The target was a serine/threonine protein kinase from Cyanophyceae.

Target sequence: MLKQVLSWTGGQPFLTQKLCQLMRDSEQPIPSNQEEQWLANLVAEKIIQDWEMQDQPEHLKTIQDRLLQSPNRPHLLTLYRQILHQEPIQIDDNPYLPELFLSGLVVKRHGKMDVHNRIYQTIFNNDWLERSLS

Starting antibody Fv, numbered sequentially along each chain: VH: QVELVQSGAEVKKPGESLKISCKGSGYTFTDYDIGWVRQAPGKGLEWMGIIDTEDSDTRYSPSFQGQVTISADKSISTAYLQWSSLKASDTAMYYCARLMKYRVFWRLRYWGQGTLVTVSS VL: DIALTQPASVSGSPGQSITISCTGTSSGGDILIGVSWYQQHPGKAPKLMIYENSARRSGVSNRFSGSKSGNTASLTISGLQAEDEADYYCSSSVLGPYELVFGGGTKLTVL

The two are predicted to dock like this:
């Protein structure tokens, strides 16, 4: 179960603690041989669906606001788009990468930038990005 | 140049074992996962499962759990698909494909050329 | 679980636009997350064309476009050409386990 939790959260401390708490508070027993599907359903129901209404204490909203309320919003979103779609980016001397990195939305893996975890990928996806750019 | 090269076509009889291979080149093998896709003659694409190439953690589609074994040898950048006892219904084209680790939205940009497996009496 | 339904075949004349649908069902709400489209010519491996509903793979003609509305994704091919004659598959990711679901495929004939 820990590997599955970490696959969703990427080890992000807030998300990891929240997901573990949701698992403890769940009234539904974990079915044998369906642990992954059970966890995925929990994440979908308690974190992803209507996330703006369920983001308590605020975490996802804080990340969104760091991008959308930044004076550098167009540049941050364009850079995030490249990372989300795995397009080549210049890591050295990129003037907006430090701010995007400090938002917590992205991480460096094996010399390349990536989205930090699967929860962030699901929330801050291509449709969210296109709406936020318009 | 990212490339996935699969082993050659196989003609087998029911009950025989088989292990087919998929060698990755042009990238760091353990940075990406390998998935397998089946296509029976004249039929559509079917997801079979995936292997984490770093620690060999393997996940199967429910339809293929217990039917095949997916494995990898990271020292030679190669993933495998294996049957202990082939059936005529295993006749199909088998593709490997490369996946990003830590992704929810899967896209199979890099595919092997396919390995045709024919199982007949 | 997600099941994806495509028409068995579609046809069009050169220069026309055609649309291939991919309709899904699952438990728990909107079900088509991260829809991709693959083109497959006979004897060849599938080729990724569109991913994440509407993102076009680098090097794919802008004649190919993808969209999603509710439970239905669509691939639109404008300015239809003879080389577009192929099988087309949609796929969707399943939240949770490392699993991908493919549609049954659509044969496109250019008349």
């Amino acid at each position: 179960m820990l590997k599955q939790v970490l696959s969703w959260t990427g080890g992000q401390p807030f998300l990891t603690q929240k997901l573990c708490q949701l698992m403890r508070d769940s009234e539904q027993p974990i079915p044998s041989n369906q642990e992954e599907q059970w966890l995925a359903n929990l994440v979908a129901e308690k974190i992803i669906q209507d996330w703006e209404m369920q983001d308590q204490p605020e975490h996802l909203k804080t990340i969104q606001d760091r991008l959308l309320q930044s004076p550098n919003r167009p540049h941050l979103l364009t850079l995030y788009r490249q990372i989300l779609h795995q397009e080549p980016i210049q890591i050295d001397d990129n003037p907006y990468l430090p701010e995007l990195f400090l938002s917590g939305l992205v991480v460096k893996r094996h010399g390349k930038m990536d989205v930090h975890n699967r929860i962030y990928q699901t929330i801050f996806n291509n449709d969210w990005l296109e709406r936020s750019l318009s | 140049q990212v490339e996935l090269v699969q082993s050659g076509a196989e003609v087998k009889k029911p009950g025989e074992s088989l292990k087919i291979s998929c060698k990755g080149s042009g990238y760091t093998f353990t940075d990406y996962d390998i998935g397998w896709v089946r296509q029976a003659p004249g039929k559509g694409l079917e997801w079979m499962g995936i292997i984490d190439t770093e620690d060999s953690d393997t996940r199967y589609s429910p339809s293929f759990q217990g039917q095949v074994t997916i494995s990898a040898d990271k020292s030679i950048s190669t993933a495998y698909l294996q049957w202990s006892s082939l059936k005529a219904s295993d006749t199909a084209m088998y593709y490997c494909a490369r996946l990003m680790k830590y992704r929810v939205f899967w896209r199979l940009r890099y595919w092997g050329q396919g390995t045709l497996v024919t199982v007949s009496s | 679980d997600i099941a994806l339904t495509q028409p068995a075949s579609v046809s069009g004349s050169p220069g026309q636009s055609i649309t291939i649908s991919c309709t899904g069902t699952s438990s728990g709400g909107d079900i088509l997350i991260g829809v991709s489209w693959y083109q497959q010519h006979p004897g060849k491996a599938p080729k990724l064309m569109i991913y994440e509903n509407s993102a076009r793979r680098s090097g794919v003609s802008n004649r190919f476009s993808g969209s999603k509305s509710g439970n239905t994704a669509s691939l639109t091919i404008s300015g239809l050409q003879a080389e577009d004659e192929a099988d087309y598959y949609c796929s969707s990711s399943v939240l949770g386990p490392y699993e991908l679901v493919f549609g049954g495929g659509t044969k496109l004939t250019v008349l």

All structures and binding outcomes below were computed, and none was measured in an experiment.

## Trial 1: heavy R103Q

The heavy R103Q swap in CDR-H3 was predicted to weaken binding. Arg103 had formed a salt bridge with target Asp114, hydrogen-bonded to the backbone of Ile83 and Leu84, and rested against Gln86 and Gln121. Glutamine is shorter and uncharged, so it probably could not span that network, although the variant gave no reliable pose to inspect. The starting design stayed.

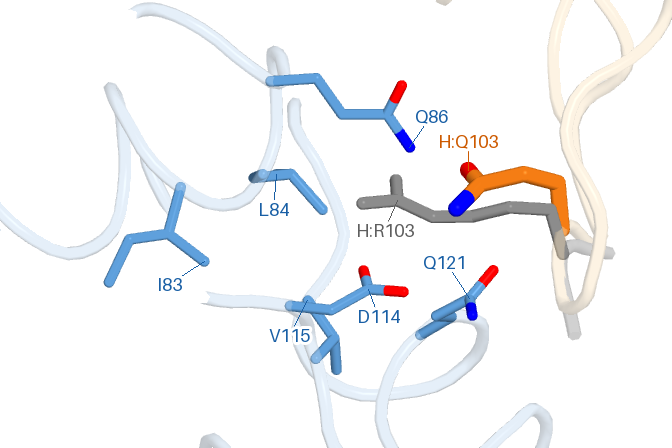
Heavy R103Q, with the old side chain in gray, the new one in orange, and target residues including Ile83, Leu84 and Asp114 in blue. The close-ups each come from a single predicted structure, whose polar contacts are dashed; the description keeps to bonds found in a majority of the models.

## Trial 2: heavy D55R and light G28H

Pairing heavy D55R in CDR-H2 with light G28H in CDR-L1 was computed to be unfavorable. Neither original residue had held a steady contact with the target, and the variant could not be placed with confidence. The contacts therefore offered no explanation, and neither swap could be blamed alone. Both were dropped.

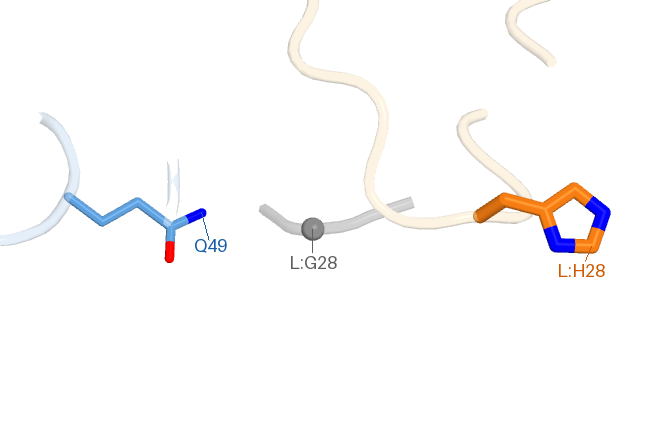
Light G28H near target Gln49, with the variant overlaid on the earlier design's pose.

## Trial 3: light D30Y

Light D30Y in CDR-L1 was predicted to strengthen binding. Asp30 had lacked a steady partner, whereas Tyr30 lay against Gln37 on a target helix and hydrogen-bonded to it. The ring's added reach and surface apparently outweighed losses elsewhere: heavy Tyr32 lost its hydrogen bond to target Lys112, and heavy Arg107 lost its bond to the target's Leu84 backbone and its packing against His85. This became the best design so far.

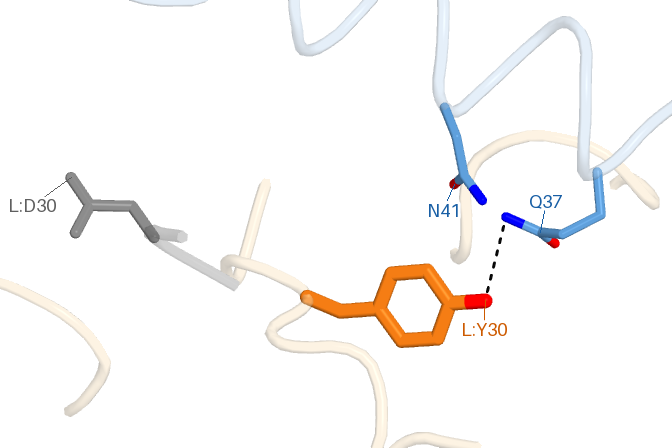
Light D30Y beside target Gln37 and Asn41, with the old binder overlaid on the new pose.

## Trial 4: heavy R103M

With heavy R103M, the antibody was predicted to bind far more weakly, and the swap was discarded. Methionine is long and flexible, but it cannot reproduce arginine's salt bridge to target Asp114 or its hydrogen bonds to the Ile83 and Leu84 backbone. Losing that polar chemistry was the likely cause, though no dependable pose emerged.

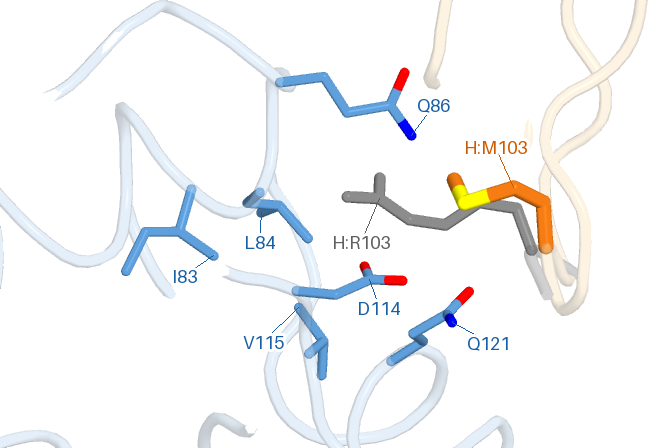
Heavy R103M among target Ile83, Leu84, Gln86 and Asp114.

## Trial 5: heavy R103G

Heavy R103G was predicted to be strongly deleterious, and Arg103 stayed. Glycine left no side chain to reach target Asp114, Gln86 or the nearby backbone, and it may also have loosened CDR-H3. The variant's position on the target was uncertain.

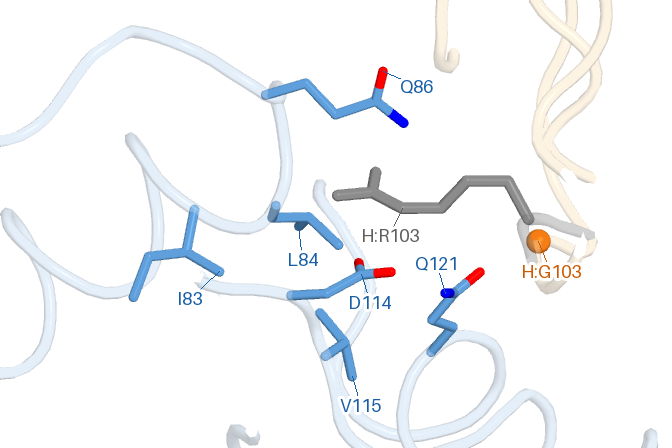
Heavy R103G with target Ile83, Leu84, Gln86 and Asp114.

## Trial 6: light A55T

The light A55T swap in CDR-L2 was computed to be highly unfavorable and was not kept. Ala55 had only grazed target His85 and Asn126, and the variant yielded no trustworthy pose. A larger, more polar side chain may have disturbed the loop, but such faint contacts did not explain the size of the effect.

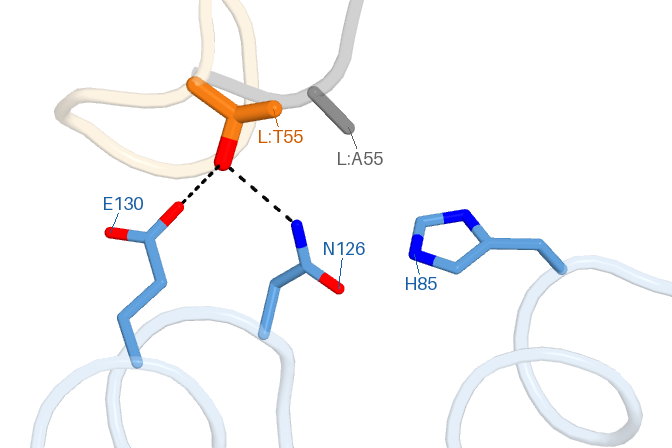
Light A55T near target His85, Asn126 and Glu130.

## Trial 7: light P97E

Light P97E in CDR-L3 was predicted to be harmful. Pro97 had brushed target Glu36 and Gln37, while the new glutamate packed against Gln37. That closer contact may have been outweighed by the loss of proline's rigidity, or by a negative charge arriving near target Glu36. Proline was retained.

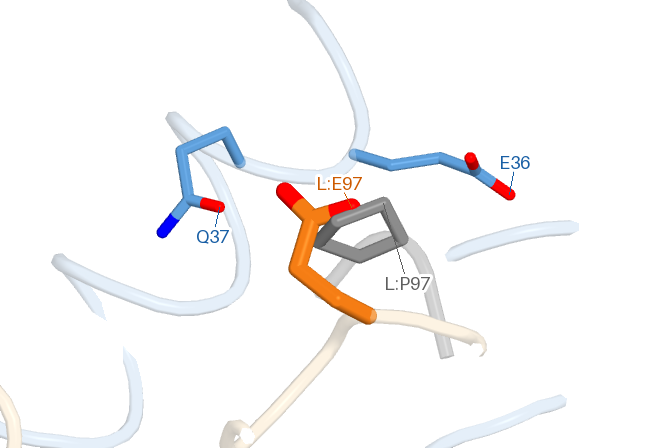
Light P97E beside target Glu36 and Gln37.

## Trial 8: heavy K101P and R103Q

Together, heavy K101P and R103Q in CDR-H3 were predicted to strengthen binding greatly, and both entered the best design so far. Position 101 only skimmed target Asp114, before and after. Gln103 replaced arginine's wider network with a hydrogen bond to Asp114, on a target strand.

Elsewhere, heavy Asp31 and Met100 gained packing against target His110 and Asp114, respectively, and heavy Arg107 regained its bond to the target's Leu84 backbone. Light Asn53 and Ser54 lost their hydrogen bonds to target Asp127 and Asn126.

R103Q alone had been computed to be unfavorable in trial 1, so proline may have shaped the loop to suit glutamine. However, K101P was never tried alone, and light Tyr30 was now present too, so the gain could be assigned only to the pair.

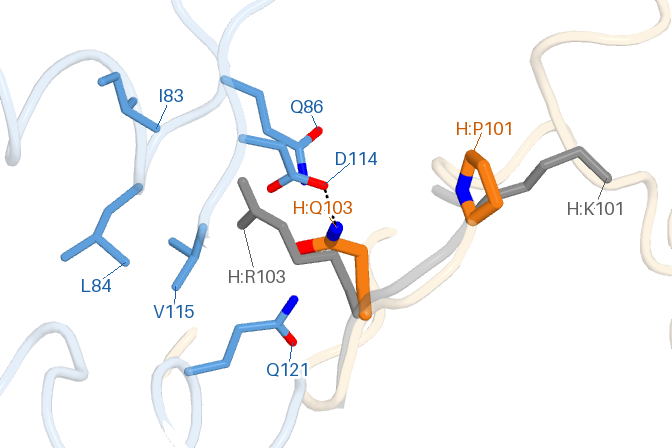
Heavy K101P and R103Q with target Leu84, Gln86, Asp114 and Gln121.

## Trial 9: light L95A

The variant carrying light L95A in CDR-L3 was predicted to bind much more weakly. Leu95 had leaned against Trp8 on a target helix. Alanine was probably too short to preserve this hydrophobic contact, although the complex could not be modelled with confidence. Leucine stayed.

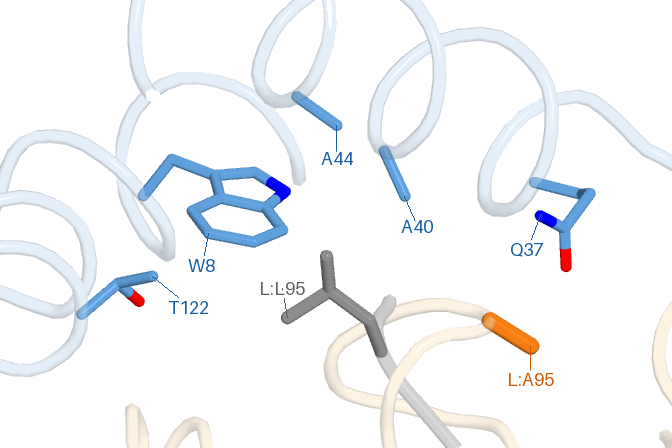
Light L95A with target Trp8, Ala40 and Ala44.

## Trial 10: light I31S and G96W

Combining light I31S in CDR-L1 with light G96W in CDR-L3 was predicted to be very harmful. Ile31 had lightly touched target Gln37, Asn41 and Ala44, while serine made no lasting contact. Gly96 had sat at the edge of target Trp8, Ala40 and Arg118, while tryptophan packed against Gln37.

Light Gly29 lost its backbone hydrogen bond to target Gln37, though light Asn53 regained its bond to target Asp127. The bulky ring may have displaced CDR-L1, or serine may have supported that loop poorly. The two effects were not separated, and both swaps were dropped.

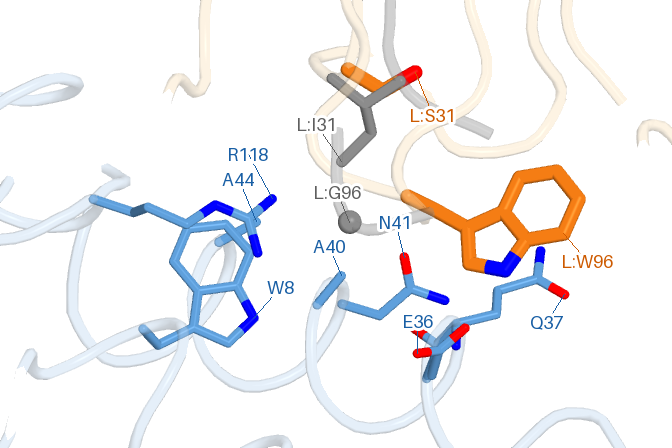
Light I31S and G96W among target Trp8, Gln37, Asn41 and Arg118.

## Trial 11: light Y98P

Light Y98P in CDR-L3 was predicted to be beneficial and joined the best design so far. Tyr98 had packed against target Arg118, whereas proline made only glancing contact with Glu36, so the contacts did not explain the gain. A second proline beside light Pro97 may have steadied the loop in a suitable shape.

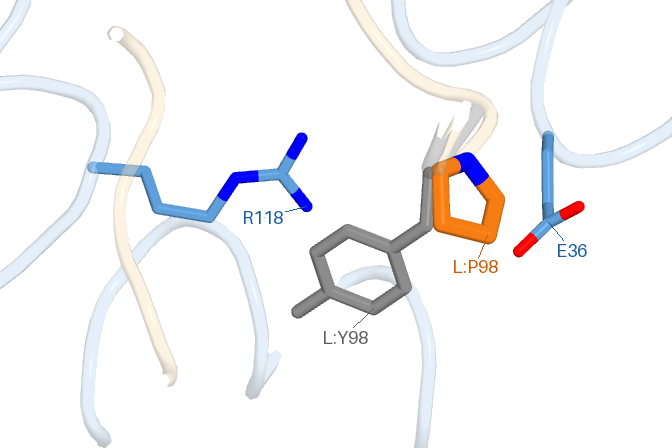
Light Y98P with target Glu36 and Arg118.

## Trial 12: light Y30I

The light Y30I swap was predicted to be neutral, and tyrosine stayed. Tyr30 had rested against target Gln37, which isoleucine scarcely reached. This suggested that, in this design, another bulky, uncharged side chain could stand in for the aromatic ring.

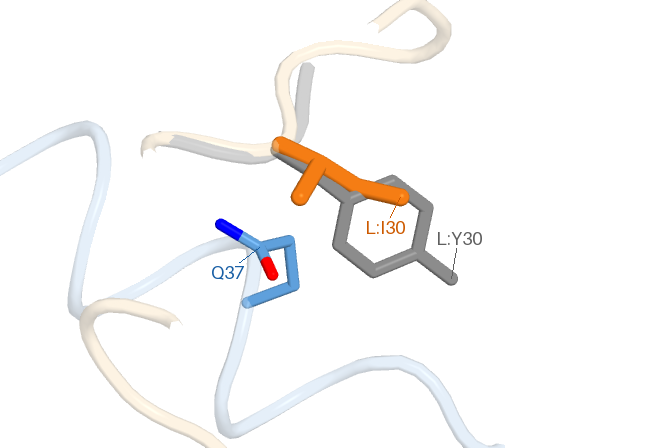
Light Y30I beside target Gln37.

## Trial 13: heavy F105Y

Heavy F105Y in CDR-H3 was predicted to be harmless, with no clear gain. Phe105 had packed against target Thr122 and Asn125. Tyrosine kept the Asn125 contact and added a hydrogen bond there, but no longer packed against Thr122. These changes may have cancelled out, and phenylalanine was kept.

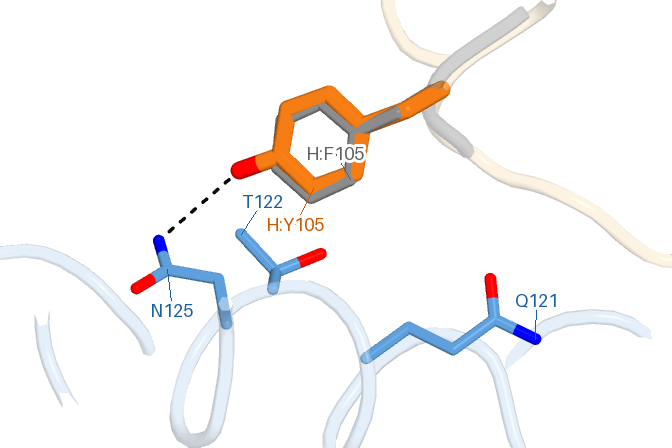
Heavy F105Y with target Gln121, Thr122 and Asn125.

## Trial 14: light A55S

Light A55S was predicted to weaken binding sharply and was rejected. Where alanine had made faint contact with target His85 and Asn126, serine hydrogen-bonded to Asn126. However, light Glu52 lost its bond to that residue's backbone, and light Gly29 lost its backbone bonds to target Gln37 and Asn41. Taken with A55T, this suggested that a hydroxyl here unsettled the way the light chain sat on the target.

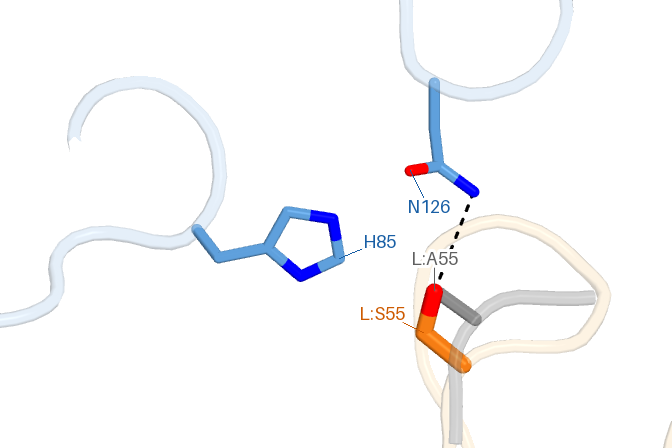
Light A55S near target His85 and Asn126.

## Final design

The best design overall came from trial 11 and carried heavy K101P and R103Q with light D30Y and Y98P. It was predicted to bind far more tightly than the start, and its interface was modelled with confidence.

Final sequence: VH: QVELVQSGAEVKKPGESLKISCKGSGYTFTDYDIGWVRQAPGKGLEWMGIIDTEDSDTRYSPSFQGQVTISADKSISTAYLQWSSLKASDTAMYYCARLMPYQVFWRLRYWGQGTLVTVSS VL: DIALTQPASVSGSPGQSITISCTGTSSGGYILIGVSWYQQHPGKAPKLMIYENSARRSGVSNRFSGSKSGNTASLTISGLQAEDEADYYCSSSVLGPPELVFGGGTKLTVL

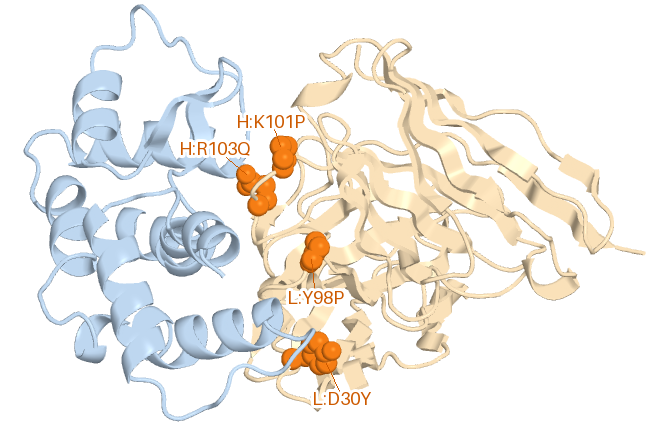
The whole final complex, with the target in pale blue, the binder in pale orange, and side chains that differ from the start as orange spheres.

## What the predictions favored

The predictions favored an interface built around CDR-H3. Heavy Tyr102 and Val104 packed against target Arg109 and Arg118 and made backbone hydrogen bonds to Gln121, while heavy Met100 covered target Gln86 and Asp114. Heavy Arg107 bonded to the target backbone at Leu84 and His85. Heavy position 103 did best with a polar partner for target Asp114: arginine, or glutamine when paired with heavy Pro101. Either phenylalanine or tyrosine suited heavy position 105, against target Asn125.

On the light chain, they favored hydrophobic Leu95 against target Trp8, tyrosine or isoleucine at position 30 near target Gln37, small nonpolar Ala55, and prolines at 97 and 98. Light Gly29, Tyr51 and Glu52 supplied further hydrogen bonds.

The changes to avoid were methionine or glycine at heavy 103, serine or threonine at light 55, alanine at light 95 and glutamate at light 97. Heavy D55R with light G28H, and light I31S with G96W, were disfavored as pairs. A new hydrogen bond did not by itself ensure tighter predicted binding when other contacts were lost along with it.